Researcher: A tryptophan sits in a loop at this site, a large aromatic surface for a binder to lean on. The protein is 2-amino-4-hydroxy-6-hydroxymethyldihydropteridine pyrophosphokinase from Bacteroidota, an enzyme of folate synthesis.

The target sequence is MNDLILHIGSNIGDREENLSTCLRLLNIHCGEIINTSGIYATEAWGIKDQPEFLNQAIHLKSYQSPEDILKNIQKIECIIGKEKEFHWGPRRIDIDIIFYGKEIIETDSLVIPHPMMQKRAFVLLPLMDIIPDFIHPLLDVSIRKLTEDCMDSSYAHKIIVDPVI

The starting design, an 89-residue minibinder, is QRERERLGISEEEYEKARAFVRELYEDYLSEEEIEERFQNLLERRQRVRERAAKLESAEEFFEFMETLSRSAFERIVPSEIFEEVEREQ

Predicted structure:
């Protein structure tokens, strides 16, 4: 059984519902969710009419291979939806594999750890909620250190899922 | 060895890939490690390009690209190739 670390994001449709549905489908098709981060909004810079991305990190325990995980997350992305007019168009949900235990995997179809995670505050901040002391298997530093080093000036803030009425 | 010439890519593509890999890892990896990862990236890009060239349509190309993880896609397929295939639709 392996530690699977995912990032999920949504900026189209009912974004909170997309994340919630994604969690349910991940728990059915990929593994047992053992922890989730808070939800972090990345503000759409200079675009008032665009909704922010909502971002979340998820820790699962799974018996599946990295390749089977990839197939299943792609199915989940299709179930929740994507724009039909473009094969590479916007999706209602994006699911990225960040870590698969301590493995370093670089095949034609799959790169783990995610090669750009250390440059993305919207990935690192949710990870700080769940695995701050985990040592990146390639870069050999903690998530906390990567977060301290990150020069991504993009605005990101944690949101309250159940706002007071 | 001129790996650029062996792989048949433009000087611009070669230097963009080098800068990309260096920016990702320069704070954490040695120069030798960075060069190794850069060469691996170039070879993966070439293999993906060769597989894509065997496809008979833009639809087959996009179906193939949808089998890649987002992290693999962002590292392997230059945006210019993606745009060119889309235009031919």
């Amino acid at each position: 059984m392996n530690d699977l670390i995912l990032h999920i994001g949504s900026n189209i449709g009912d974004r909170e519902e997309n994340l919630s549905t994604c969690l349910r489908l991940l728990n059915i098709h990929c593994g047992e969710i053992i922890n989730t981060s808070g939800i972090y909004a990345t503000e759409a810079w200079g675009i008032k009419d665009q909704p922010e991305f909502l971002n979340q990190a998820i820790h699962l325990k799974s018996y599946q291979s990295p390749e089977d995980i990839l197939k299943n997350i792609q199915k989940i992305e299709c179930i929740i939806g994507k724009e039909k007019e473009f094969h590479w168009g916007p999706r209602r949900i994006d699911i990225d594999i960040i870590f698969y235990g301590k493995e370093i995997i670089e095949t034609d179809s799959l790169v783990i750890p995610h090669p750009m995670m250390q440059k993305r505050a919207f990935v690192l901040l949710p990870l700080m909620d769940i695995i701050p002391d985990f040592i990146h298997p390639l870069l050999d530093v903690s998530i906390r250190k990567l977060t301290e080093d990150c020069m991504d000036s993009s605005y990101a803030h944690k949101i309250i899922v159940d706002p007071v009425i | 060895q001129r790996e650029r010439e062996r792989l048949g890519i433009s000087e611009e593509e070669y230097e963009k890939a080098r800068a990309f890999v260096r920016e990702l890892y320069e704070d954490y990896l040695s120069e030798e490690e960075i060069e190794e990862r850069f060469q691996n990236l170039l070879e993966r890009r070439q293999r993906v390009r060769e597989r894509a060239a065997k496809l008979e349509s833009a639809e087959e190309f996009f179906e193939f690209m949808e089998t890649l993880s987002r992290s693999a896609f962002e590292r392997i397929v230059p945006s210019e190739i993606f745009e060119e295939v889309e235009r031919e639709q």

Modeller: That is the target's Trp88. The site also includes a loop stretch with the acidic Glu106 and Asp108, and a hydrophobic patch around Leu138 and Leu139. Every structure and binding effect here is predicted by computation, not measured in a laboratory. Each step is compared with the baseline, the best design so far.

Researcher: What does R47M do, in the binder's third helix?

Modeller: Predicted binding is reduced. Arg47 forms a salt bridge with the target's Asp108, whereas methionine only rests against it. Binder residues 66 and 68 also lose hydrogen bonds. The acid probably prefers a charged partner, and the baseline keeps arginine.

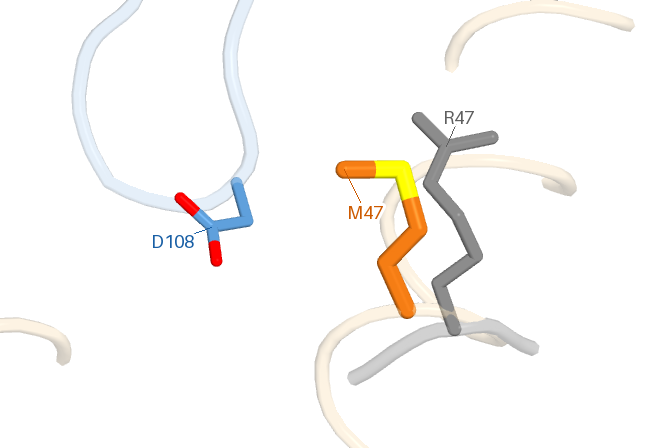
R47M beside the target's Asp108, with the old side chain gray, the new one orange and target residues blue. The close-ups each come from a single predicted structure, whose polar contacts are dashed; the text counts only contacts that most of the models share.

Researcher: And E66F, in the fourth helix?

Modeller: Predicted binding is essentially unchanged. Glu66 hydrogen-bonds to and leans on the target's His87, while phenylalanine lies against its Lys84. Both keep a backbone hydrogen bond with the target's Gln74. One side-chain contact seems to substitute for another, and the baseline stands.

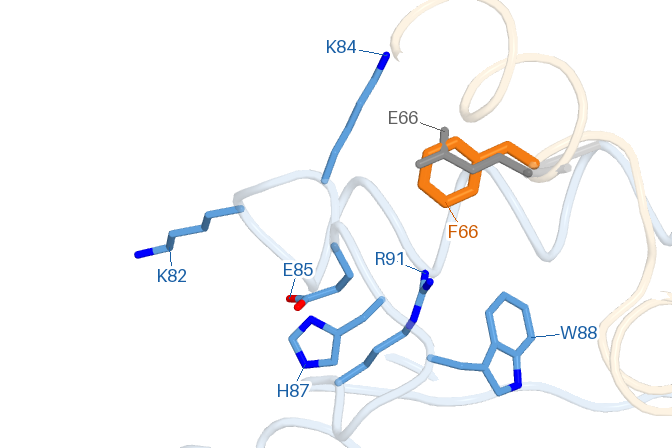
E66F among the target's Lys84, His87, Trp88 and Arg91.

Researcher: How about Y28L/V48Y/S69F?

Modeller: The design is far less likely to bind, by the model, and is set aside with no reliable placement on the target. In the baseline, Tyr28 covers the target's Leu139, Val141 and Leu146 and hydrogen-bonds to Asp149. The binder's Val48 only grazes the target, but its Ser69 fits against the target's Leu70 and Leu110 and bonds to the Ser109 backbone. Phenylalanine may be too large there, though the changes cannot be separated.

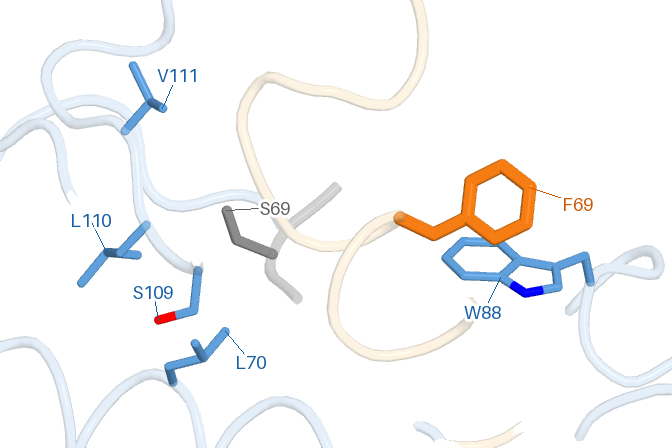
S69F laid onto the earlier pose, near the target's Leu70, Ser109 and Leu110.

Researcher: What happens with R37G/F62L/A72L?

Modeller: Predicted affinity falls sharply, with no dependable binding pose, so the baseline stays. Glycine removes the side chain that pairs with the target's Glu106 and touches Leu138. Leucine at 62 replaces a ring lying on the target's His87 and Trp88, and at 72 it adds bulk where alanine meets the target's Ser109 and Leu110. Any of these could contribute.

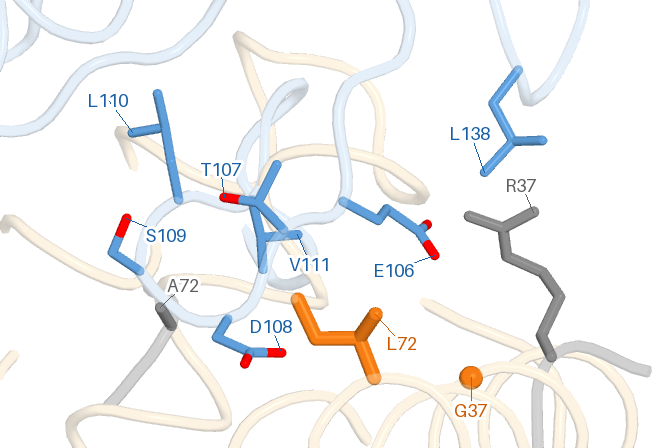
A72L and R37G laid onto the earlier pose, with the target's Glu106, Ser109, Leu110 and Leu138.

Researcher: What about Y25H/T67L/R70W?

Modeller: This is expected to be a much weaker binder, with no convincing pose, and it is dropped. Tyr25 normally rests on the target's Leu138 and Leu139, and histidine is more polar. The binder's Thr67 makes a backbone hydrogen bond with the target's Gln74. Tryptophan at 70 puts a rigid, bulky ring where arginine meets the target's Glu77, Asp94 and Asp96, plausibly a poor fit, although no change is tested alone.

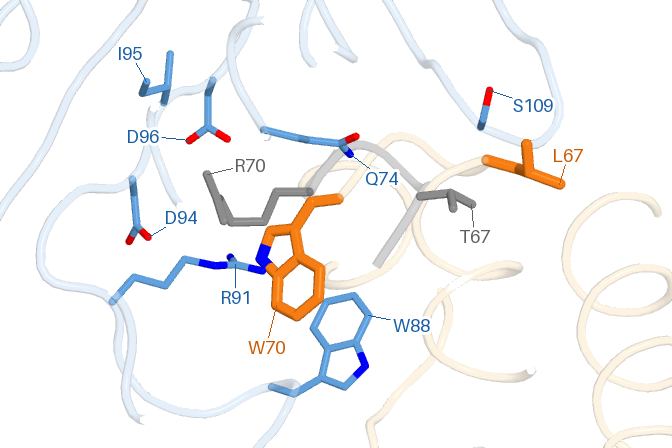
R70W and T67L laid onto the earlier pose, near the target's Gln74, Arg91, Asp94 and Asp96.

Researcher: And R37S/F62R/E74P?

Modeller: Predicted binding is greatly reduced, and the model cannot settle on a pose. Serine is too short to replace Arg37's salt bridge with the target's Glu106, and arginine displaces the ring beside its Trp88. Proline removes Glu74's pairing with the target's Arg120 and may distort the binder's fifth helix. The baseline remains.

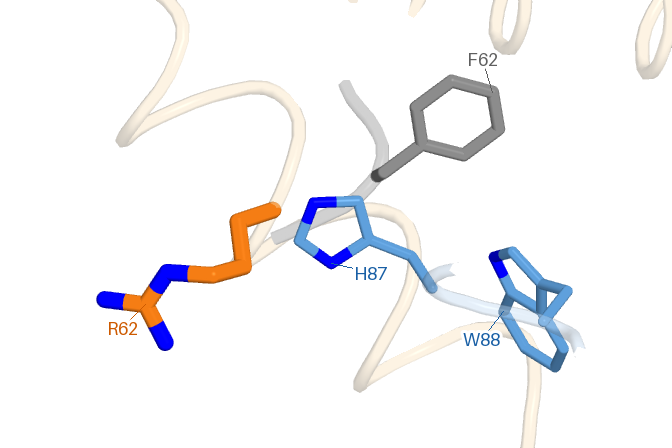
F62R laid onto the earlier pose, beside the target's His87 and Trp88.

Researcher: What does R70N do, in that fifth helix?

Modeller: Predicted affinity rises, and this becomes the baseline. Arg70 has salt bridges with the target's Glu77, Asp94 and Asp96, but also lies close to its positively charged Arg91. Asparagine gives up those bridges and hydrogen-bonds to both Arg91 and Asp96. A compact, neutral amide seems to suit this mixture of charges better. The binder's Arg75 now sits near the target's Arg91, however, so some repulsion may remain.

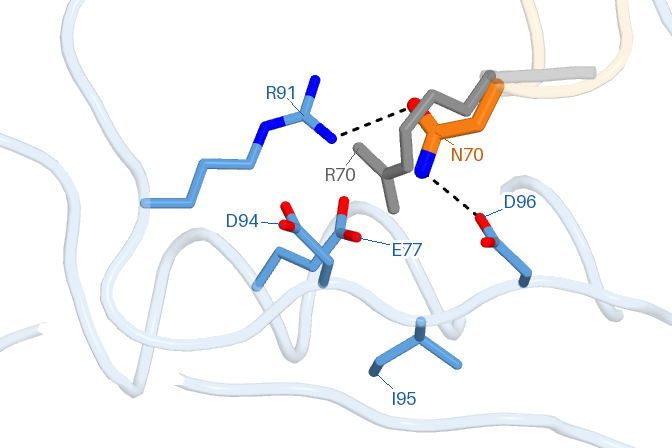
R70N among the target's Glu77, Arg91, Asp94, Ile95 and Asp96.

Researcher: How does Y28F/L29A/R37L fare?

Modeller: By the model it is much less likely to bind, and no trustworthy pose emerges, so it is not kept. Phenylalanine lacks the hydroxyl for bonding to the target's Asp149, alanine offers less cover for its Leu138 and Leu139, and leucine cannot pair with its Glu106. All three changes lie around one patch, so their costs may add up.

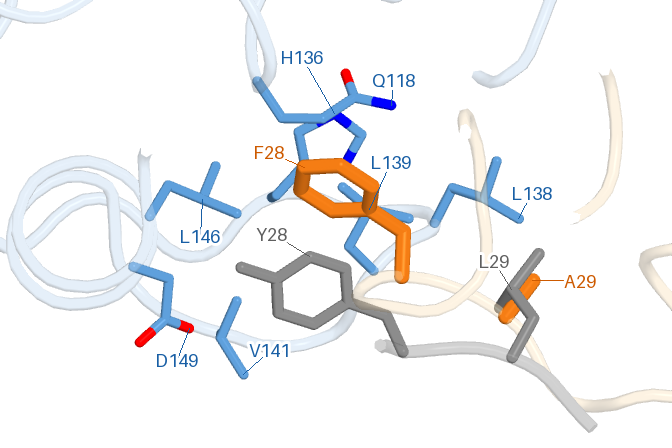
Y28F and L29A laid onto the earlier pose, near the target's Leu138, Leu139, Leu146 and Asp149.

Researcher: And L29S/L68K/S69Q, all in binder loops?

Modeller: Predicted affinity drops steeply, and the baseline holds. The binder shifts position, and the new side chains only brush the target. Leu29's contact with the target's leucine patch largely disappears, as does Leu68's with its Ser109. Gln69 also lacks serine's backbone pairing with that Ser109. These loops appear to depend on a close fit.

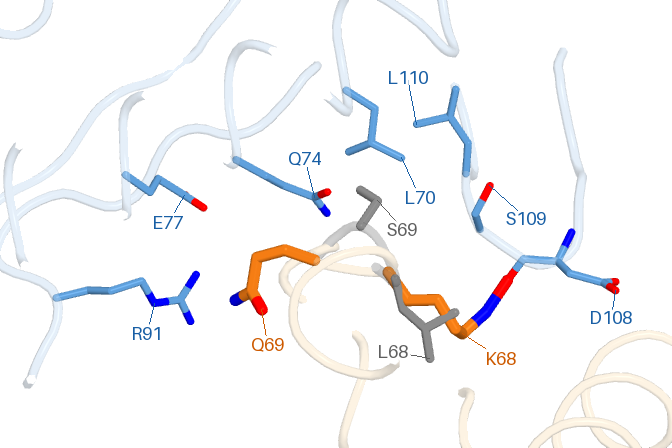
S69Q and L68K near the target's Leu70, Gln74, Ser109 and Leu110.

Researcher: What comes of E23D/Y25F/R75D?

Modeller: It is expected to be a weaker binder and is not carried forward. Asp23 keeps the backbone hydrogen bond with the target's Lys119, and Phe25 still rests on its Leu139. Asp75 trades arginine's proximity to the target's Arg91 for a salt bridge with its Arg120. Those contacts look harmless or helpful, so they do not explain the loss, though the binder's Ser69 does leave the target's Leu70.

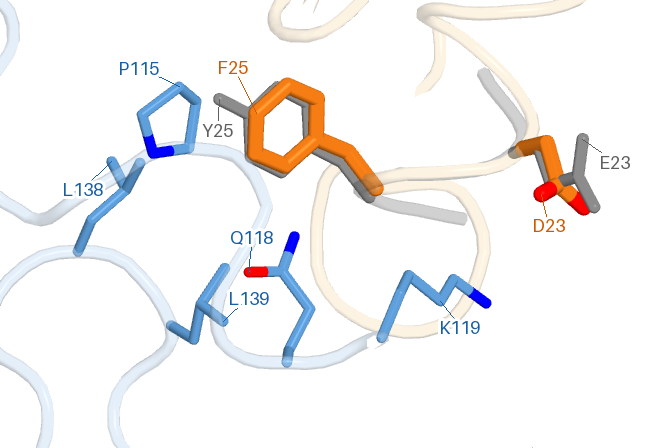
Y25F and E23D with the target's Lys119, Leu138 and Leu139.

Researcher: What about T67S/R75Q/I76Y?

Modeller: Predicted binding is improved, and all three join the baseline. Ser67 preserves the backbone hydrogen bond with the target's Gln74. Neutral Gln75 removes the like charge near the target's Arg91 and settles on its Val111 and Pro115. Where Ile76 touched the target's Pro115 and Met116, tyrosine lies against Asp108 and hydrogen-bonds to its backbone. Less repulsion and an added hydrogen bond could both help, but the credit belongs to the set.

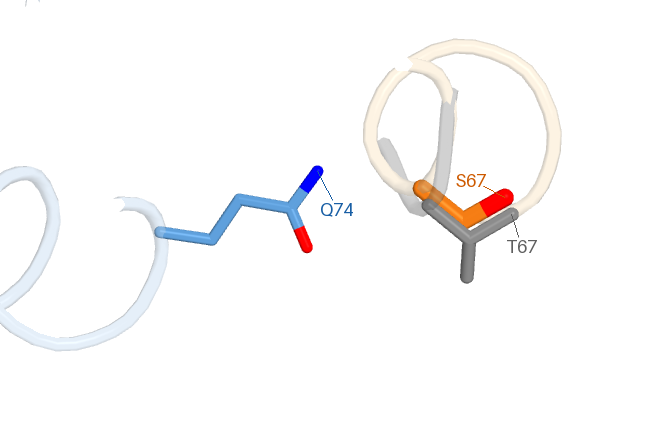
T67S beside the target's Gln74.

Researcher: And L29E/F62D/E74I?

Modeller: The design becomes far less likely to bind, by the model, with no credible pose, and is discarded. Acids replace the hydrophobic side chains facing the target's Leu138, Leu139 and Trp88, while isoleucine replaces the acid facing its Arg120. Each change plausibly mismatches its surroundings.

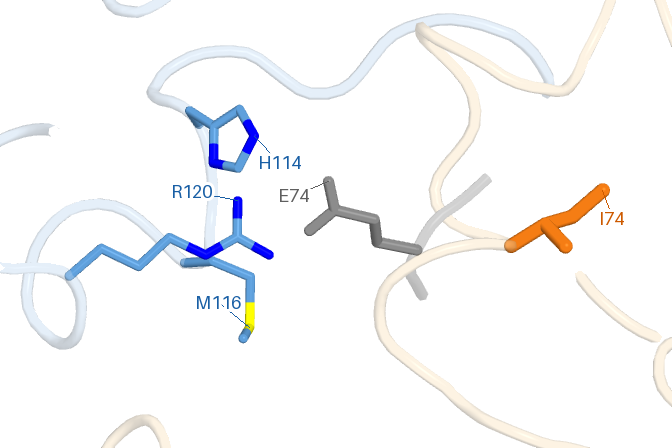
E74I laid onto the earlier pose, near the target's His114, Met116 and Arg120.

Researcher: How does F20Y/E23D/V85Y do?

Modeller: This is expected to be a stronger binder, and it becomes the baseline. In the second helix, Tyr20 rests on the target's Met116 as phenylalanine did, and Asp23 adds a salt bridge with its Lys119 to the existing backbone hydrogen bond. Position 85, in the sixth helix, has no lasting target contact before or after. The salt bridge is the visible gain, but that does not establish it as the cause.

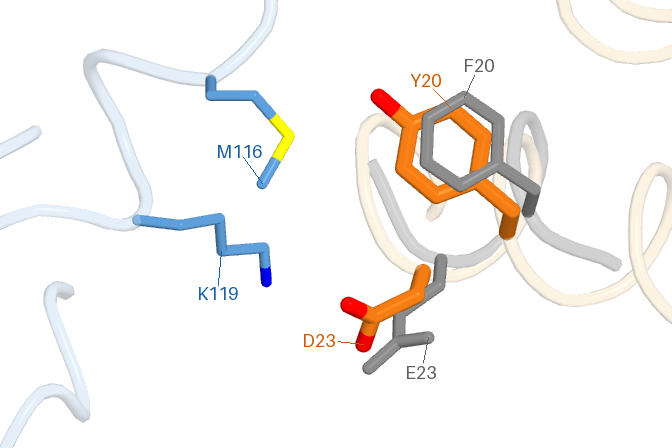
E23D and F20Y beside the target's Met116 and Lys119.

Researcher: What does D23Q do on its own?

Modeller: Predicted affinity stays about level, so Asp23 remains. Glutamine loses the salt bridge with the target's Lys119 but keeps the backbone hydrogen bond. That suggests the charge pair contributes little and is unlikely to account for the previous step's gain by itself.

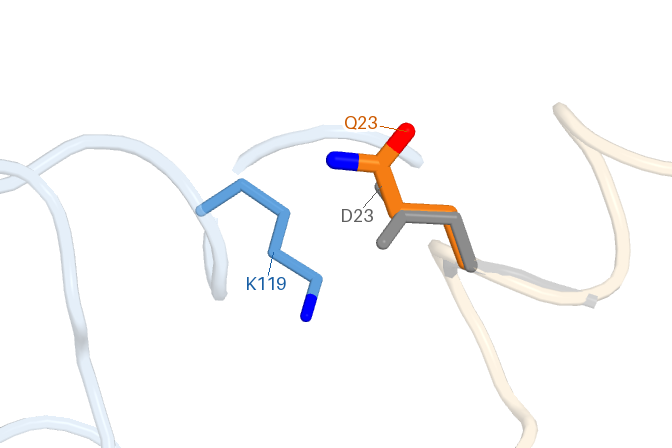
D23Q beside the target's Lys119.

Researcher: And D23E/E74P/Y76I?

Modeller: Predicted affinity falls, and the baseline is retained. Glu23 loses the salt bridge with the target's Lys119, which appears dispensable. Pro74 gives up the pairing with the target's Arg120 and cannot donate a helical hydrogen bond. Ile76 still touches the target's Asp108 but swaps Val111 for Ser109, and the binder's Asn70 loses its hydrogen bond to the target's Asp96. The fifth-helix changes are the likelier cause.

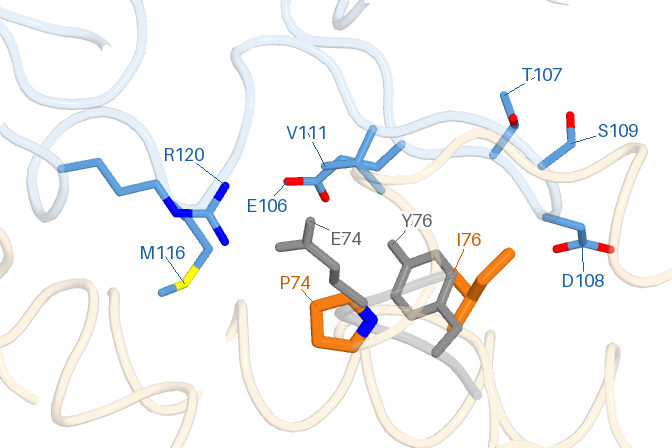
Y76I and E74P with the target's Asp108, Ser109, Val111 and Arg120.

Researcher: What happens with S67T/A72K/Y76P?

Modeller: Predicted binding is severely reduced, so none is adopted. Thr67 keeps the backbone hydrogen bond with the target's Gln74. Where Ala72 nestles against the target's Ser109, lysine reaches its Glu77 for a salt bridge but also approaches its Arg91. Pro76 loses tyrosine's contacts with the target's Asp108 and Val111. Crowding, repulsion and a disturbed helix may together outweigh the new charge pair.

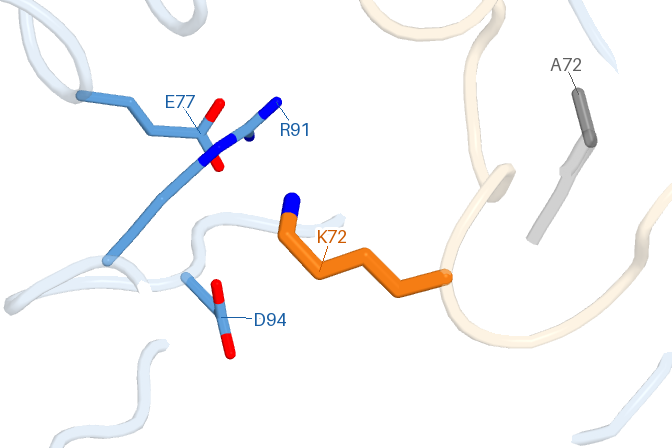
A72K near the target's Glu77, Arg91 and Asp94, with the old binder laid onto the new pose.

Researcher: And E86Q, in the sixth helix?

Modeller: Predicted binding is effectively the same, and Glu86 stays. Glutamate leans on the target's Trp88, while glutamine has no persistent contact, so this particular contact seems to matter little.

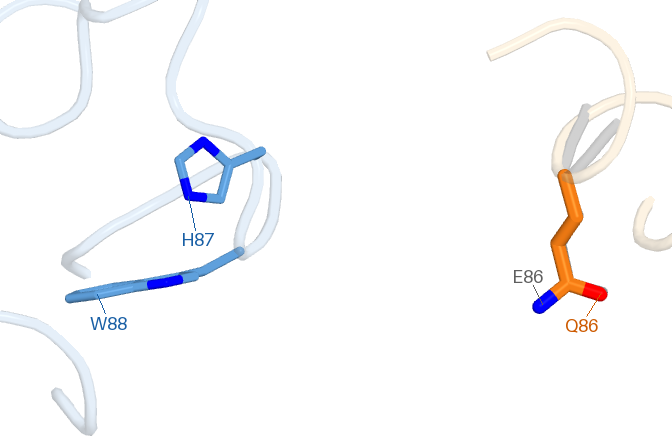
E86Q near the target's His87 and Trp88.

Researcher: Which design comes out best overall?

Modeller: The one carrying F20Y/E23D/T67S/R70N/R75Q/I76Y/V85Y. It is expected to be a far stronger binder than the start, and its interface is modelled with confidence.

Its sequence is QRERERLGISEEEYEKARAYVRDLYEDYLSEEEIEERFQNLLERRQRVRERAAKLESAEEFFEFMESLSNSAFEQYVPSEIFEEYEREQ

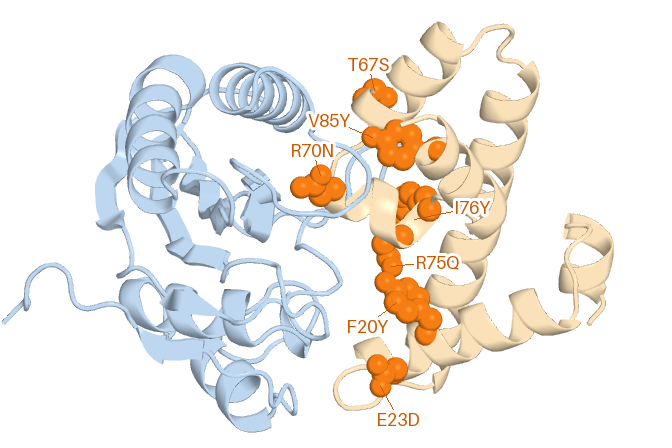
The final complex, with the target pale blue, the binder pale orange and side chains that differ from the start as orange spheres.

Researcher: So what does this target want from a binder?

Modeller: The predictions favor a close fit along the target's Ser109 to Pro115, with small side chains at binder positions 69, 71 and 72, neutral Gln75 and aromatic Tyr76. At binder position 70 they favor a compact amide over arginine among the target's mixed charges. They also support Arg47 opposite the target's Asp108. Both preferences rest on single changes.

Evidence from combined changes is less specific. It favors keeping the binder's Tyr25, Tyr28 and Leu29 on the target's leucine patch, Arg37 opposite the target's Glu106, Glu74 opposite its Arg120, and Phe62, which begins beside its Trp88. Binder positions 23, 66 and 86 tolerate the single changes tried.

The predictions argue against bulk at binder positions 69 and 72, proline in the fifth helix, acids facing hydrophobic surfaces and positive charge near the target's Arg91. They favor side chains suited to their whole neighborhood over simply adding salt bridges.